# Reading a Nanobody Interface on a DUF7793 Domain Protein

The target is a DUF7793 domain-containing protein from a Bacteroidota bacterium, and the sequence shown may be only one domain of it. The binder is a nanobody, a single antibody domain that reaches its target mostly through three loops, CDR1 to CDR3. Structures and outcomes alike are a prediction model's view of the interface; nothing here was measured in a lab.

Target sequence: MEIKQHKVQIKHSEIFLDEEGILWLVPDADADIDLEEVKACYDTYEKMGFNKDNKVLQIIDIKGSASLTKEARDFAVANGSKFFLASAVISNNLSVRLIVNFFNLFYKSQPVPFKMFDSEENAKKWLRKFLQ

Starting design: QVQLAETGGGLVQPGGARTLSCAASESIRSLFAMGWYRQAPGKPRELVAEIWKSGGTNYGDSLKGRFTISRDNAANTVNLQMNNLAPEDTALYYCNAALYRNHKLSNYWGQGTQVTVSS

Co-folded model of the target and the binder:
Amino acid sequence: MEIKQHKVQIKHSEIFLDEEGILWLVPDADADIDLEEVKACYDTYEKMGFNKDNKVLQIIDIKGSASLTKEARDFAVANGSKFFLASAVISNNLSVRLIVNFFNLFYKSQPVPFKMFDSEENAKKWLRKFLQ
Amino acid sequence: QVQLAETGGGLVQPGGARTLSCAASESIRSLFAMGWYRQAPGKPRELVAEIWKSGGTNYGDSLKGRFTISRDNAANTVNLQMNNLAPEDTALYYCNAALYRNHKLSNYWGQGTQVTVSS
């Protein structure tokens, strides 16, 4: 169990930092994430002080199935590089895997490294590569 | 290292108010966040309120409105105004400062100050 620091509850998502300084985004199980939710999350990252000169590693921990509207996805792709050095998705769900595969196929030129893992250990091992 | 000194704890009657203050040994402008956590007996430590470097604030569930966090950059303190206190607010209140540097989060804690709301 990760110790959650600086926790913020959005309408359908929880944001916190773990002891290693990795920023976690945890949508509610089976959440339908729209543009307003993503904007509120990004507003939170900005209020925390993250920016192009002070970026953070991200874990997105998706419990169950989750969906993103097209507008929410497009917004996240356009704005993620302001905050994130790299972003790792943790999930064992097939529908999430398909979404991540679609993302990597159609947004492969986006600047934030983005990859799916089935374990926190492997996600963190990959993320640490971006610290040097 | 950041050293933190809490003041303002003590015994208070239900419905009462109290202000906690935390002085930091380093400039609070350089910290990622500064704020207050609390721990009641047998419960995990939980966020009460914090203020981020940007000036943004974050409160624990249902505490906004009763509790207000502020910082005084000249005095180098962070203050927690607590209003309408109830026995459920009885806890050891810890000042926390967080430094985010080189993609690592470092936390510094005070020794805690006890707030006890009589039943």

Residues are numbered sequentially along each chain, not by an antibody scheme. In the starting model, CDR1 contributes Phe32, which sits among the target's His6, Leu17, Met48 and Phe50. From CDR2, Glu50 hydrogen-bonds to His6, Trp52 lies against Val8, Lys47 and Met48, and Ser54 and Asn58 hydrogen-bond to the backbone of Lys47 and Lys7. CDR3 spreads wider: Tyr100 meets Phe50 and Asn54, His103 meets Leu85 and Leu131 and hydrogen-bonds to the backbone of Lys55, and Leu105 and Asn107 both meet Gln5.

This design is the first parent. Each round applies its replacements to the best design so far.

## Round 1: Phe32Ser/Asn107Glu

Due to Phe32Ser/Asn107Glu, the interaction is predicted to be severely undermined, and the parent stays. Phe32 of CDR1 fills a patch formed by the target's His6, Leu17, Met48 and Phe50, while Asn107 of CDR3 hydrogen-bonds to Gln5. The model settles on no reliable pose for the variant, so neither new contact can be read. Serine is probably too small and polar to replace the phenyl ring, but the pair was tested together.

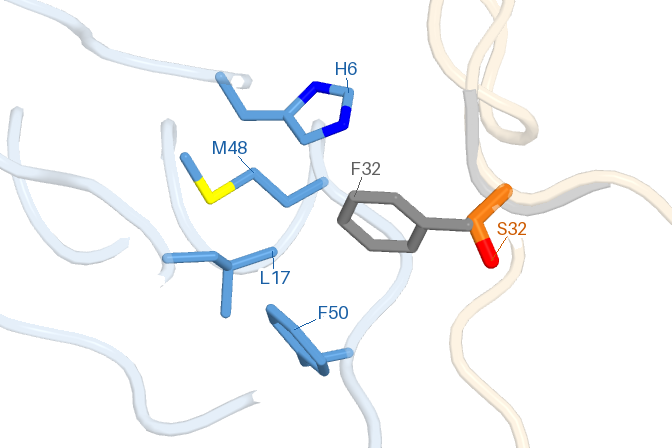
Close-up of Phe32Ser, with the old side chain gray, the new one orange and target residues His6, Leu17, Met48 and Phe50 blue. These views use one predicted model apiece and draw its polar contacts as dashes; the description keeps to bonds found in a majority of the models.

## Round 2: Ser54Tyr/Leu105Asp

Applied to the parent, Ser54Tyr/Leu105Asp is predicted to disfavor binding strongly, so the parent is retained. Ser54 of CDR2 touches the target's Lys47 and hydrogen-bonds to its backbone; Leu105 of CDR3 rests against Gln5. Again no dependable pose emerges. One replacement adds bulk and the other a negative charge, and either may be poorly tolerated; the round cannot say which.

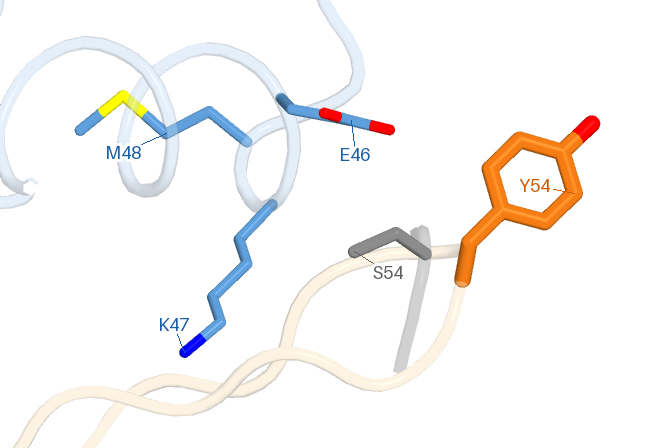
Close-up of Ser54Tyr, laid onto the earlier design's pose, with target residues Glu46, Lys47 and Met48.

## Round 3: Trp52Phe/Tyr100Arg

The Trp52Phe/Tyr100Arg variant shows improved predicted binding to the target and becomes the new parent. In CDR2, Phe52 keeps the contacts with the target's Lys47 and Met48 but exchanges Val8 for His6. In CDR3, Arg100 still meets Phe50 and now hydrogen-bonds to Asn54 and to the backbone of Lys55. The backbone of the binder's Thr57 also gains a hydrogen bond to Lys47. Arginine's polar, extended side chain plausibly suits this loop, though its share of the gain is not isolated.

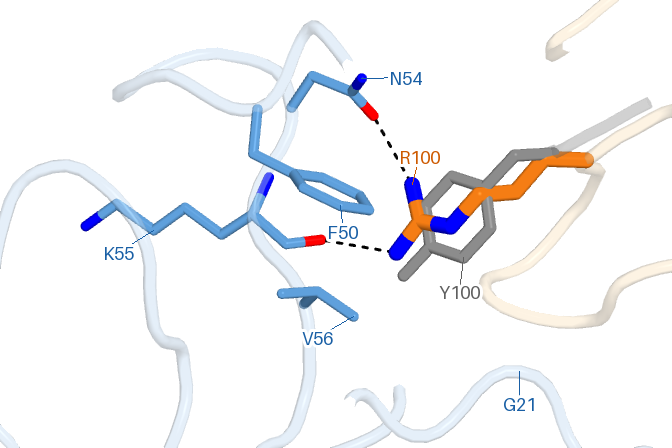
Close-up of Tyr100Arg, with target residues Gly21, Phe50, Asn54, Lys55 and Val56.

## Round 4: Phe52Ser/Asn58Thr/Arg100Thr/Asn107Glu

For this binder, Phe52Ser/Asn58Thr/Arg100Thr/Asn107Glu is predicted to hinder binding badly; the parent is unchanged. The replacements put at risk Phe52's contacts with the target's His6, Lys47 and Met48, Asn58's hydrogen bond to the Lys7 backbone, Arg100's polar contacts with Asn54 and Lys55, and Asn107's hydrogen bond to Gln5. The variant has no trustworthy pose. Loss of the large side chains at 52 and 100 may contribute, but four changes at once leave the cause open.

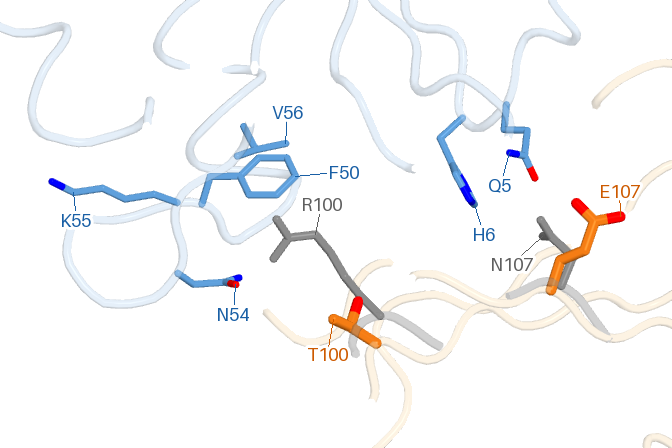
Close-up of Asn107Glu and Arg100Thr, laid onto the earlier design's pose, with target residues Gln5, His6, Phe50, Asn54, Lys55 and Val56.

## Round 5: Phe32Ser/Thr57Gln

Due to Phe32Ser/Thr57Gln, the interaction is predicted to be severely undermined, and the parent stays. Ser32 loses lasting contact with the target patch that Phe32 occupied, and position 57 in CDR2 keeps only a fleeting touch on Lys47 in place of its backbone hydrogen bond. Tyr37, in the binder's framework, gains a hydrogen bond to the His6 backbone, which evidently does not compensate. The lost aromatic surface is a likely contributor, not a proven sole cause.

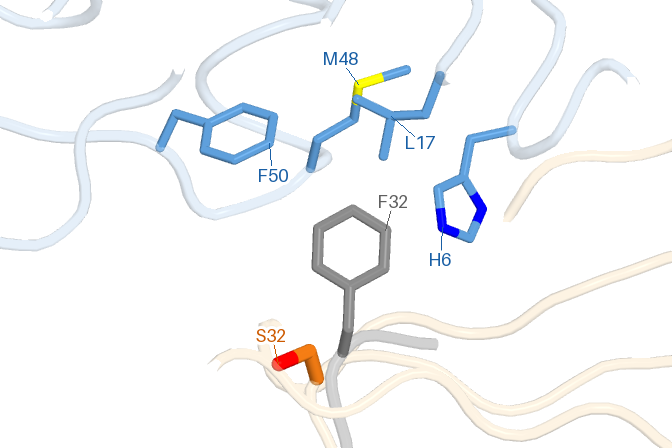
Close-up of Phe32Ser, with target residues His6, Leu17, Met48 and Phe50.

## Round 6: Thr57Gln/Asn58Leu/Arg100Met/His103Leu

Applied to the parent, Thr57Gln/Asn58Leu/Arg100Met/His103Leu is predicted to disfavor binding strongly, so the parent is retained. Leu58 still touches the target's Val8 but loses the hydrogen bond to the Lys7 backbone. Met100 shifts to Gly21, giving up Asn54 and Lys55; Leu103 meets Leu57 and Leu131 without the Lys55 backbone bond. The hydrogen bonds from Thr57 and Asn107 go too. Nonpolar side chains cannot replace the polar contacts lost at 58, 100 and 103, a plausible reason for the decline.

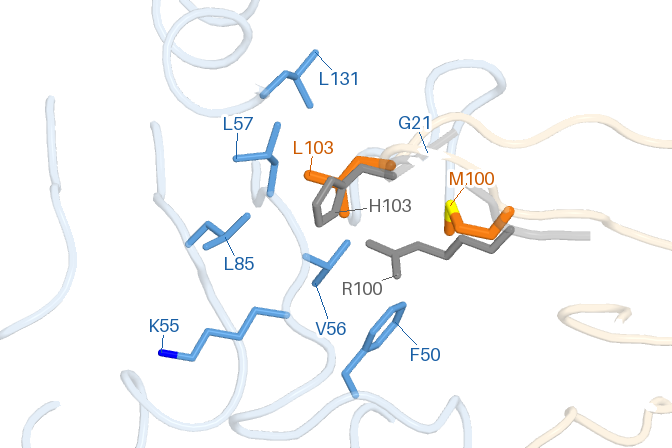
Close-up of His103Leu and Arg100Met, with target residues Gly21, Phe50, Lys55, Val56, Leu57, Leu85 and Leu131.

## Round 7: Met34Ile/Ala98Gly/His103Tyr/Asn107Asp

The Met34Ile/Ala98Gly/His103Tyr/Asn107Asp variant shows improved predicted binding to the target and becomes the new parent. Position 34 in CDR1 has no lasting target contact before or after, and position 98 in CDR3 only brushes His6. Tyr103 stays against the target's Leu85 and Leu131 but drops the Lys55 backbone bond. Asp107 rests on Gln5 and hydrogen-bonds to His6 instead of Gln5. The binder's Ala33 and Tyr37 also gain contacts around His6 and Gln5, while Phe52 moves off His6 and onto Val8. Tyrosine's larger aromatic surface may suit the leucines, but credit belongs to the set.

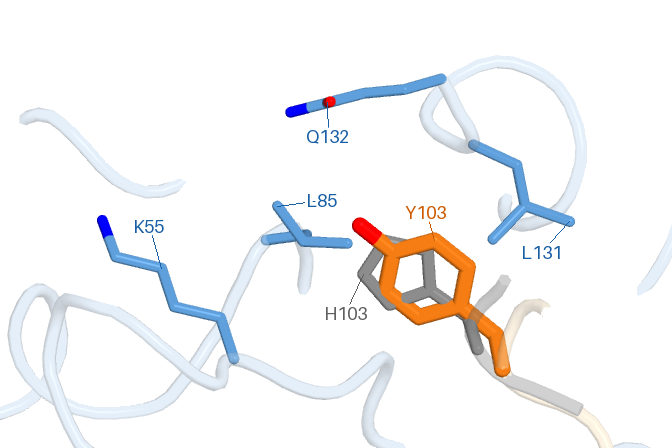
Close-up of His103Tyr, with target residues Lys55, Leu85, Leu131 and Gln132.

## Round 8: Leu31Phe/Lys53Ile/Lys104Arg/Ser106Thr

For this binder, Leu31Phe/Lys53Ile/Lys104Arg/Ser106Thr is predicted to help binding, and the variant becomes the new parent. The contacts offer little explanation. Positions 31 and 106 have no lasting contact with the target in either model, Ile53 makes only passing contact with Met48 and Gly49, and Arg104 hovers near Glu19, Glu20 and Gly21 much as lysine did. Arg100 even loses its contact with Phe50. A positive charge at 104 does suit the two nearby glutamates, but the parent already had one.

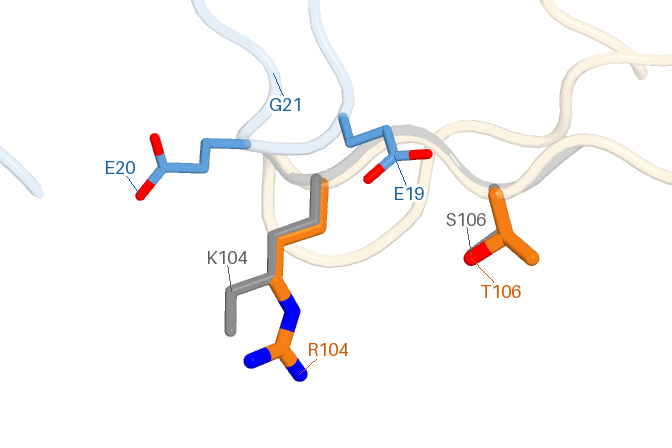
Close-up of Lys104Arg and Ser106Thr, with target residues Glu19, Glu20 and Gly21.

## Round 9: Phe52Tyr/Ser54Val

Due to Phe52Tyr/Ser54Val, the interaction is predicted to be severely undermined, and the parent stays. Tyr52 keeps the target's Lys47 and Met48 but loses Val8. Val54 touches Gly49 and gives up the hydrogen bond to the Lys47 backbone, which its nonpolar side chain cannot make. Contacts from the binder's Ala33, Tyr37 and Asn58 disappear as well. That lost hydrogen bond is a reasonable part of the explanation, alongside the change at 52.

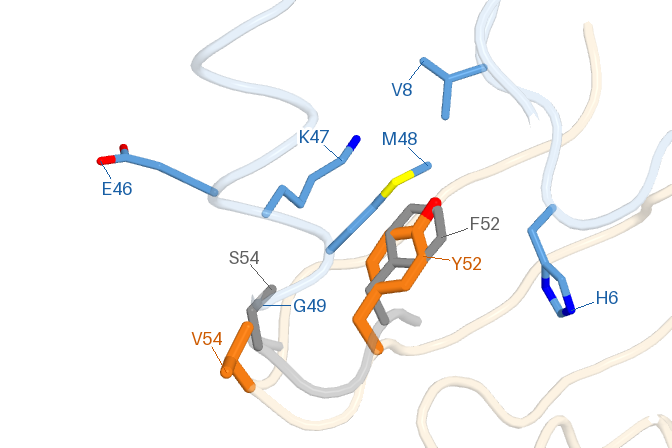
Close-up of Phe52Tyr and Ser54Val, with target residues His6, Val8, Glu46, Lys47, Met48 and Gly49.

## Round 10: Phe32Val/Phe52Leu/Gly56Trp/Tyr103Gln

Applied to the parent, Phe32Val/Phe52Leu/Gly56Trp/Tyr103Gln is predicted to disfavor binding strongly, so the parent is retained. Three aromatic residues that meet the target, at His6 to Phe50, at Val8 to Met48 and at Leu85 with Leu131, are replaced together, while Gly56, which only skims Lys47, becomes a bulky tryptophan. No pose is reliable enough to compare. Shedding so much aromatic surface is a likely problem, though no single change can be blamed.

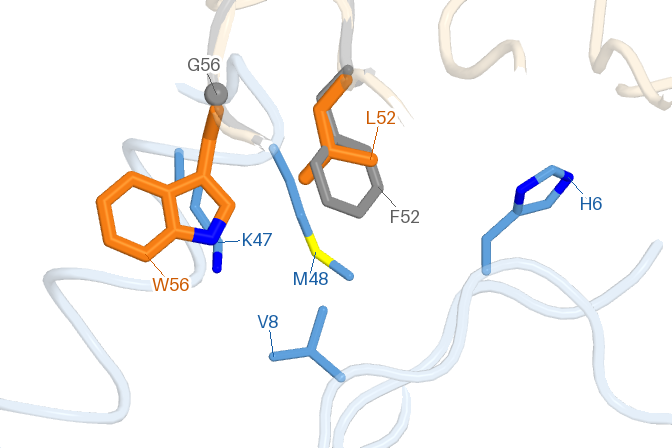
Close-up of Gly56Trp and Phe52Leu, laid onto the earlier design's pose, with target residues His6, Val8, Lys47 and Met48.

## Round 11: Phe52Gly/Asn58Glu/Tyr103Pro/Leu105Asn

The Phe52Gly/Asn58Glu/Tyr103Pro/Leu105Asn variant shows greatly reduced predicted binding to the target, and the parent stands. In that parent, Phe52 and Tyr103 cover nonpolar target residues, Asn58 hydrogen-bonds to the Lys7 backbone, and Leu105 contacts Leu17 and Glu19 while its backbone pairs with that of Glu19. The variant's pose is too uncertain to show what replaces these. Less nonpolar surface at 52, 103 and 105 probably matters, in unknown proportions.

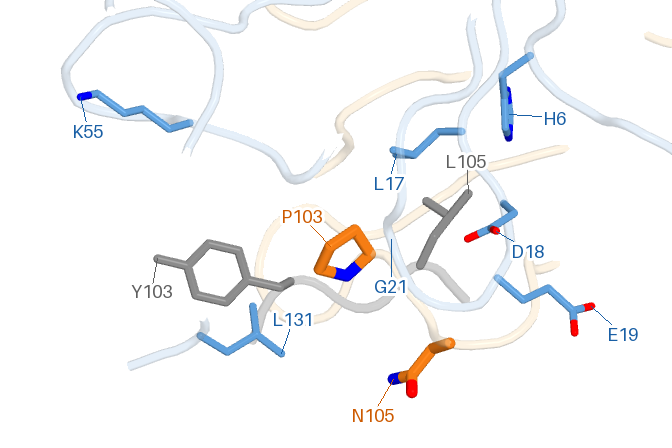
Close-up of Tyr103Pro and Leu105Asn, laid onto the earlier design's pose, with target residues His6, Leu17, Asp18, Glu19, Gly21, Lys55 and Leu131.

## Round 12: Phe32Tyr/Glu50Leu/Asn96Leu/Leu105Ile

For this binder, Phe32Tyr/Glu50Leu/Asn96Leu/Leu105Ile is predicted to hinder binding badly; the parent is unchanged. Tyr32 keeps all four of Phe32's target contacts, and Ile105 keeps Leu17 and the backbone pairing with Glu19. The clearer losses are at the target's His6: Leu50 and Leu96 cannot make the side-chain hydrogen bonds that Glu50 and Asn96 made, and the one from the binder's Tyr37 vanishes too. Lost polar contact with His6 is the likeliest reading, though still an inference.

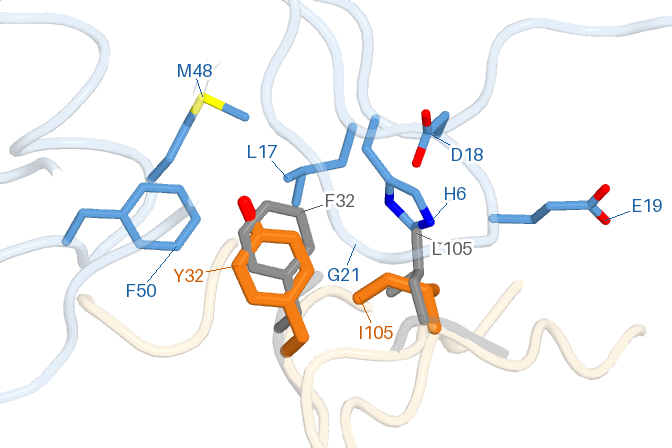
Close-up of Phe32Tyr and Leu105Ile, with target residues His6, Leu17, Asp18, Glu19, Gly21, Met48 and Phe50.

## Round 13: Phe32Thr/Ser54Asp/Arg104Tyr/Leu105Tyr

Due to Phe32Thr/Ser54Asp/Arg104Tyr/Leu105Tyr, the interaction is predicted to be severely undermined, and the parent stays. Thr32 is small where Phe32 filled the patch around the target's His6 and Met48, and Tyr104 removes a positive charge near Glu19 and Glu20. Asp54 might have been expected to suit Lys47, yet that does not rescue the set. With no dependable pose, the loss of ring and charge remains only a plausible account.

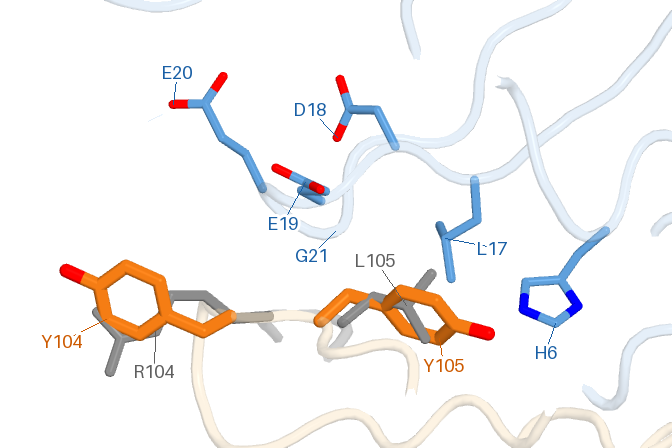
Close-up of Leu105Tyr and Arg104Tyr, laid onto the earlier design's pose, with target residues His6, Leu17, Asp18, Glu19, Glu20 and Gly21.

## Round 14: Phe52Asp/Tyr103Glu

Applied to the parent, Phe52Asp/Tyr103Glu is predicted to disfavor binding strongly, so the parent is retained. Phe52 lies over the target's Val8, Lys47 and Met48, and Tyr103 over Leu85 and Leu131. The model finds no convincing pose once both are acidic. Charged side chains are a poor match for mainly nonpolar surroundings, which probably explains much of the drop, although the two sites are not separated.

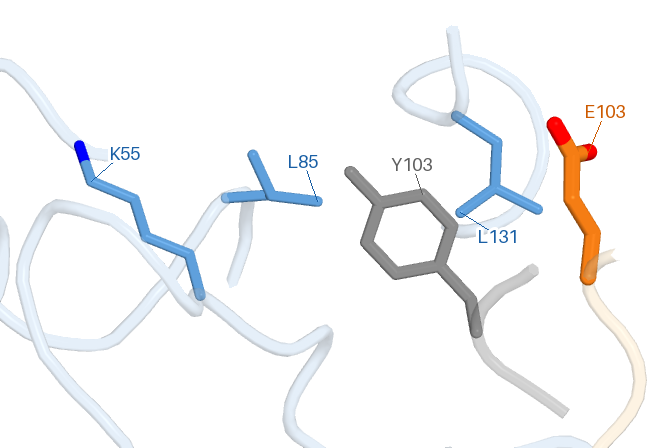
Close-up of Tyr103Glu, laid onto the earlier design's pose, with target residues Lys55, Leu85 and Leu131.

## Round 15: Phe52Pro/Ser54Asn

The Phe52Pro/Ser54Asn variant shows greatly reduced predicted binding to the target, and the parent stands. Proline lacks the aromatic ring that Phe52 sets against the target's Val8, Lys47 and Met48. Asn54 remains polar, but whether it can keep Ser54's hydrogen bond to the Lys47 backbone is unknown, because the pose is unreliable. The missing ring is a probable factor; the effect of Asn54 cannot be judged separately.

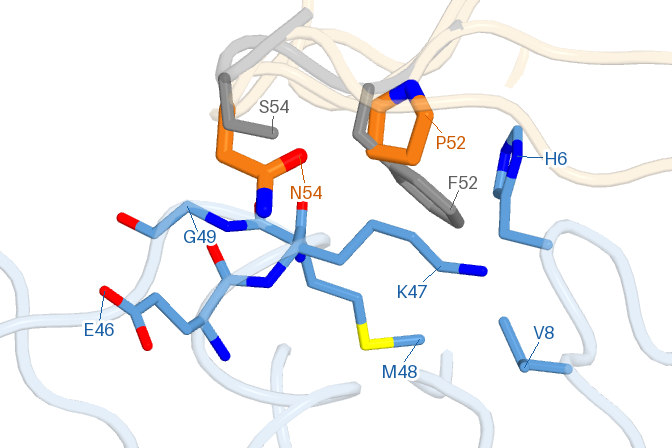
Close-up of Phe52Pro and Ser54Asn, laid onto the earlier design's pose, with target residues His6, Val8, Glu46, Lys47, Met48 and Gly49.

## The best design and what this target wants

The overall best is the variant from Round 8, which carries the replacements of Rounds 3, 7 and 8. It is predicted to bind far better than the starting design, with a confidently modelled interface.

Final design: QVQLAETGGGLVQPGGARTLSCAASESIRSFFAIGWYRQAPGKPRELVAEIFISGGTNYGDSLKGRFTISRDNAANTVNLQMNNLAPEDTALYYCNAGLRRNYRLTDYWGQGTQVTVSS

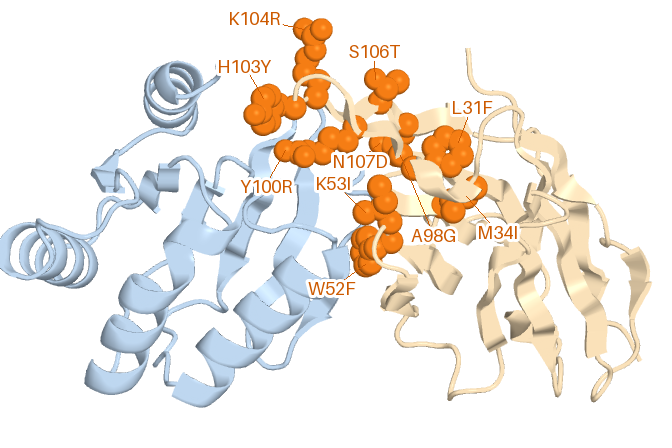
The whole final complex, target pale blue and binder pale orange, with side chains that differ from the start as orange spheres.

The predictions favor a binder that gives this target aromatic surface flanked by precise polar contacts. Phenylalanine at 32 and 52 covers the region from His6 and Val8 to Met48 and Phe50. Every replacement tried at 32, and every one tried on Phe52, came in a set that fared far worse. Tyr32 kept its contacts, so that change may be harmless in itself. At 103, an aromatic residue suits Leu85 and Leu131; leucine, glutamine, proline and glutamate all appeared in losing sets.

Around this surface, the favored side chains are polar: Glu50 and Asn96 for His6, a small serine at 54 for the Lys47 backbone, Asn58 for the Lys7 backbone, and Arg100 for Asn54 and Lys55. Asp107 hydrogen-bonds to Gln5 and His6 in the best model, whereas glutamate there appeared only in losing sets, so acidity alone is not a safe rule. Leu105 suits Leu17 and Glu19, and a positive charge at 104 fits the nearby glutamates.

What the predictions advise against is shrinking or charging the aromatic positions, and trading the polar contacts for greasy ones. Because every round changed at least two residues, these are patterns across sets, not verdicts on single replacements.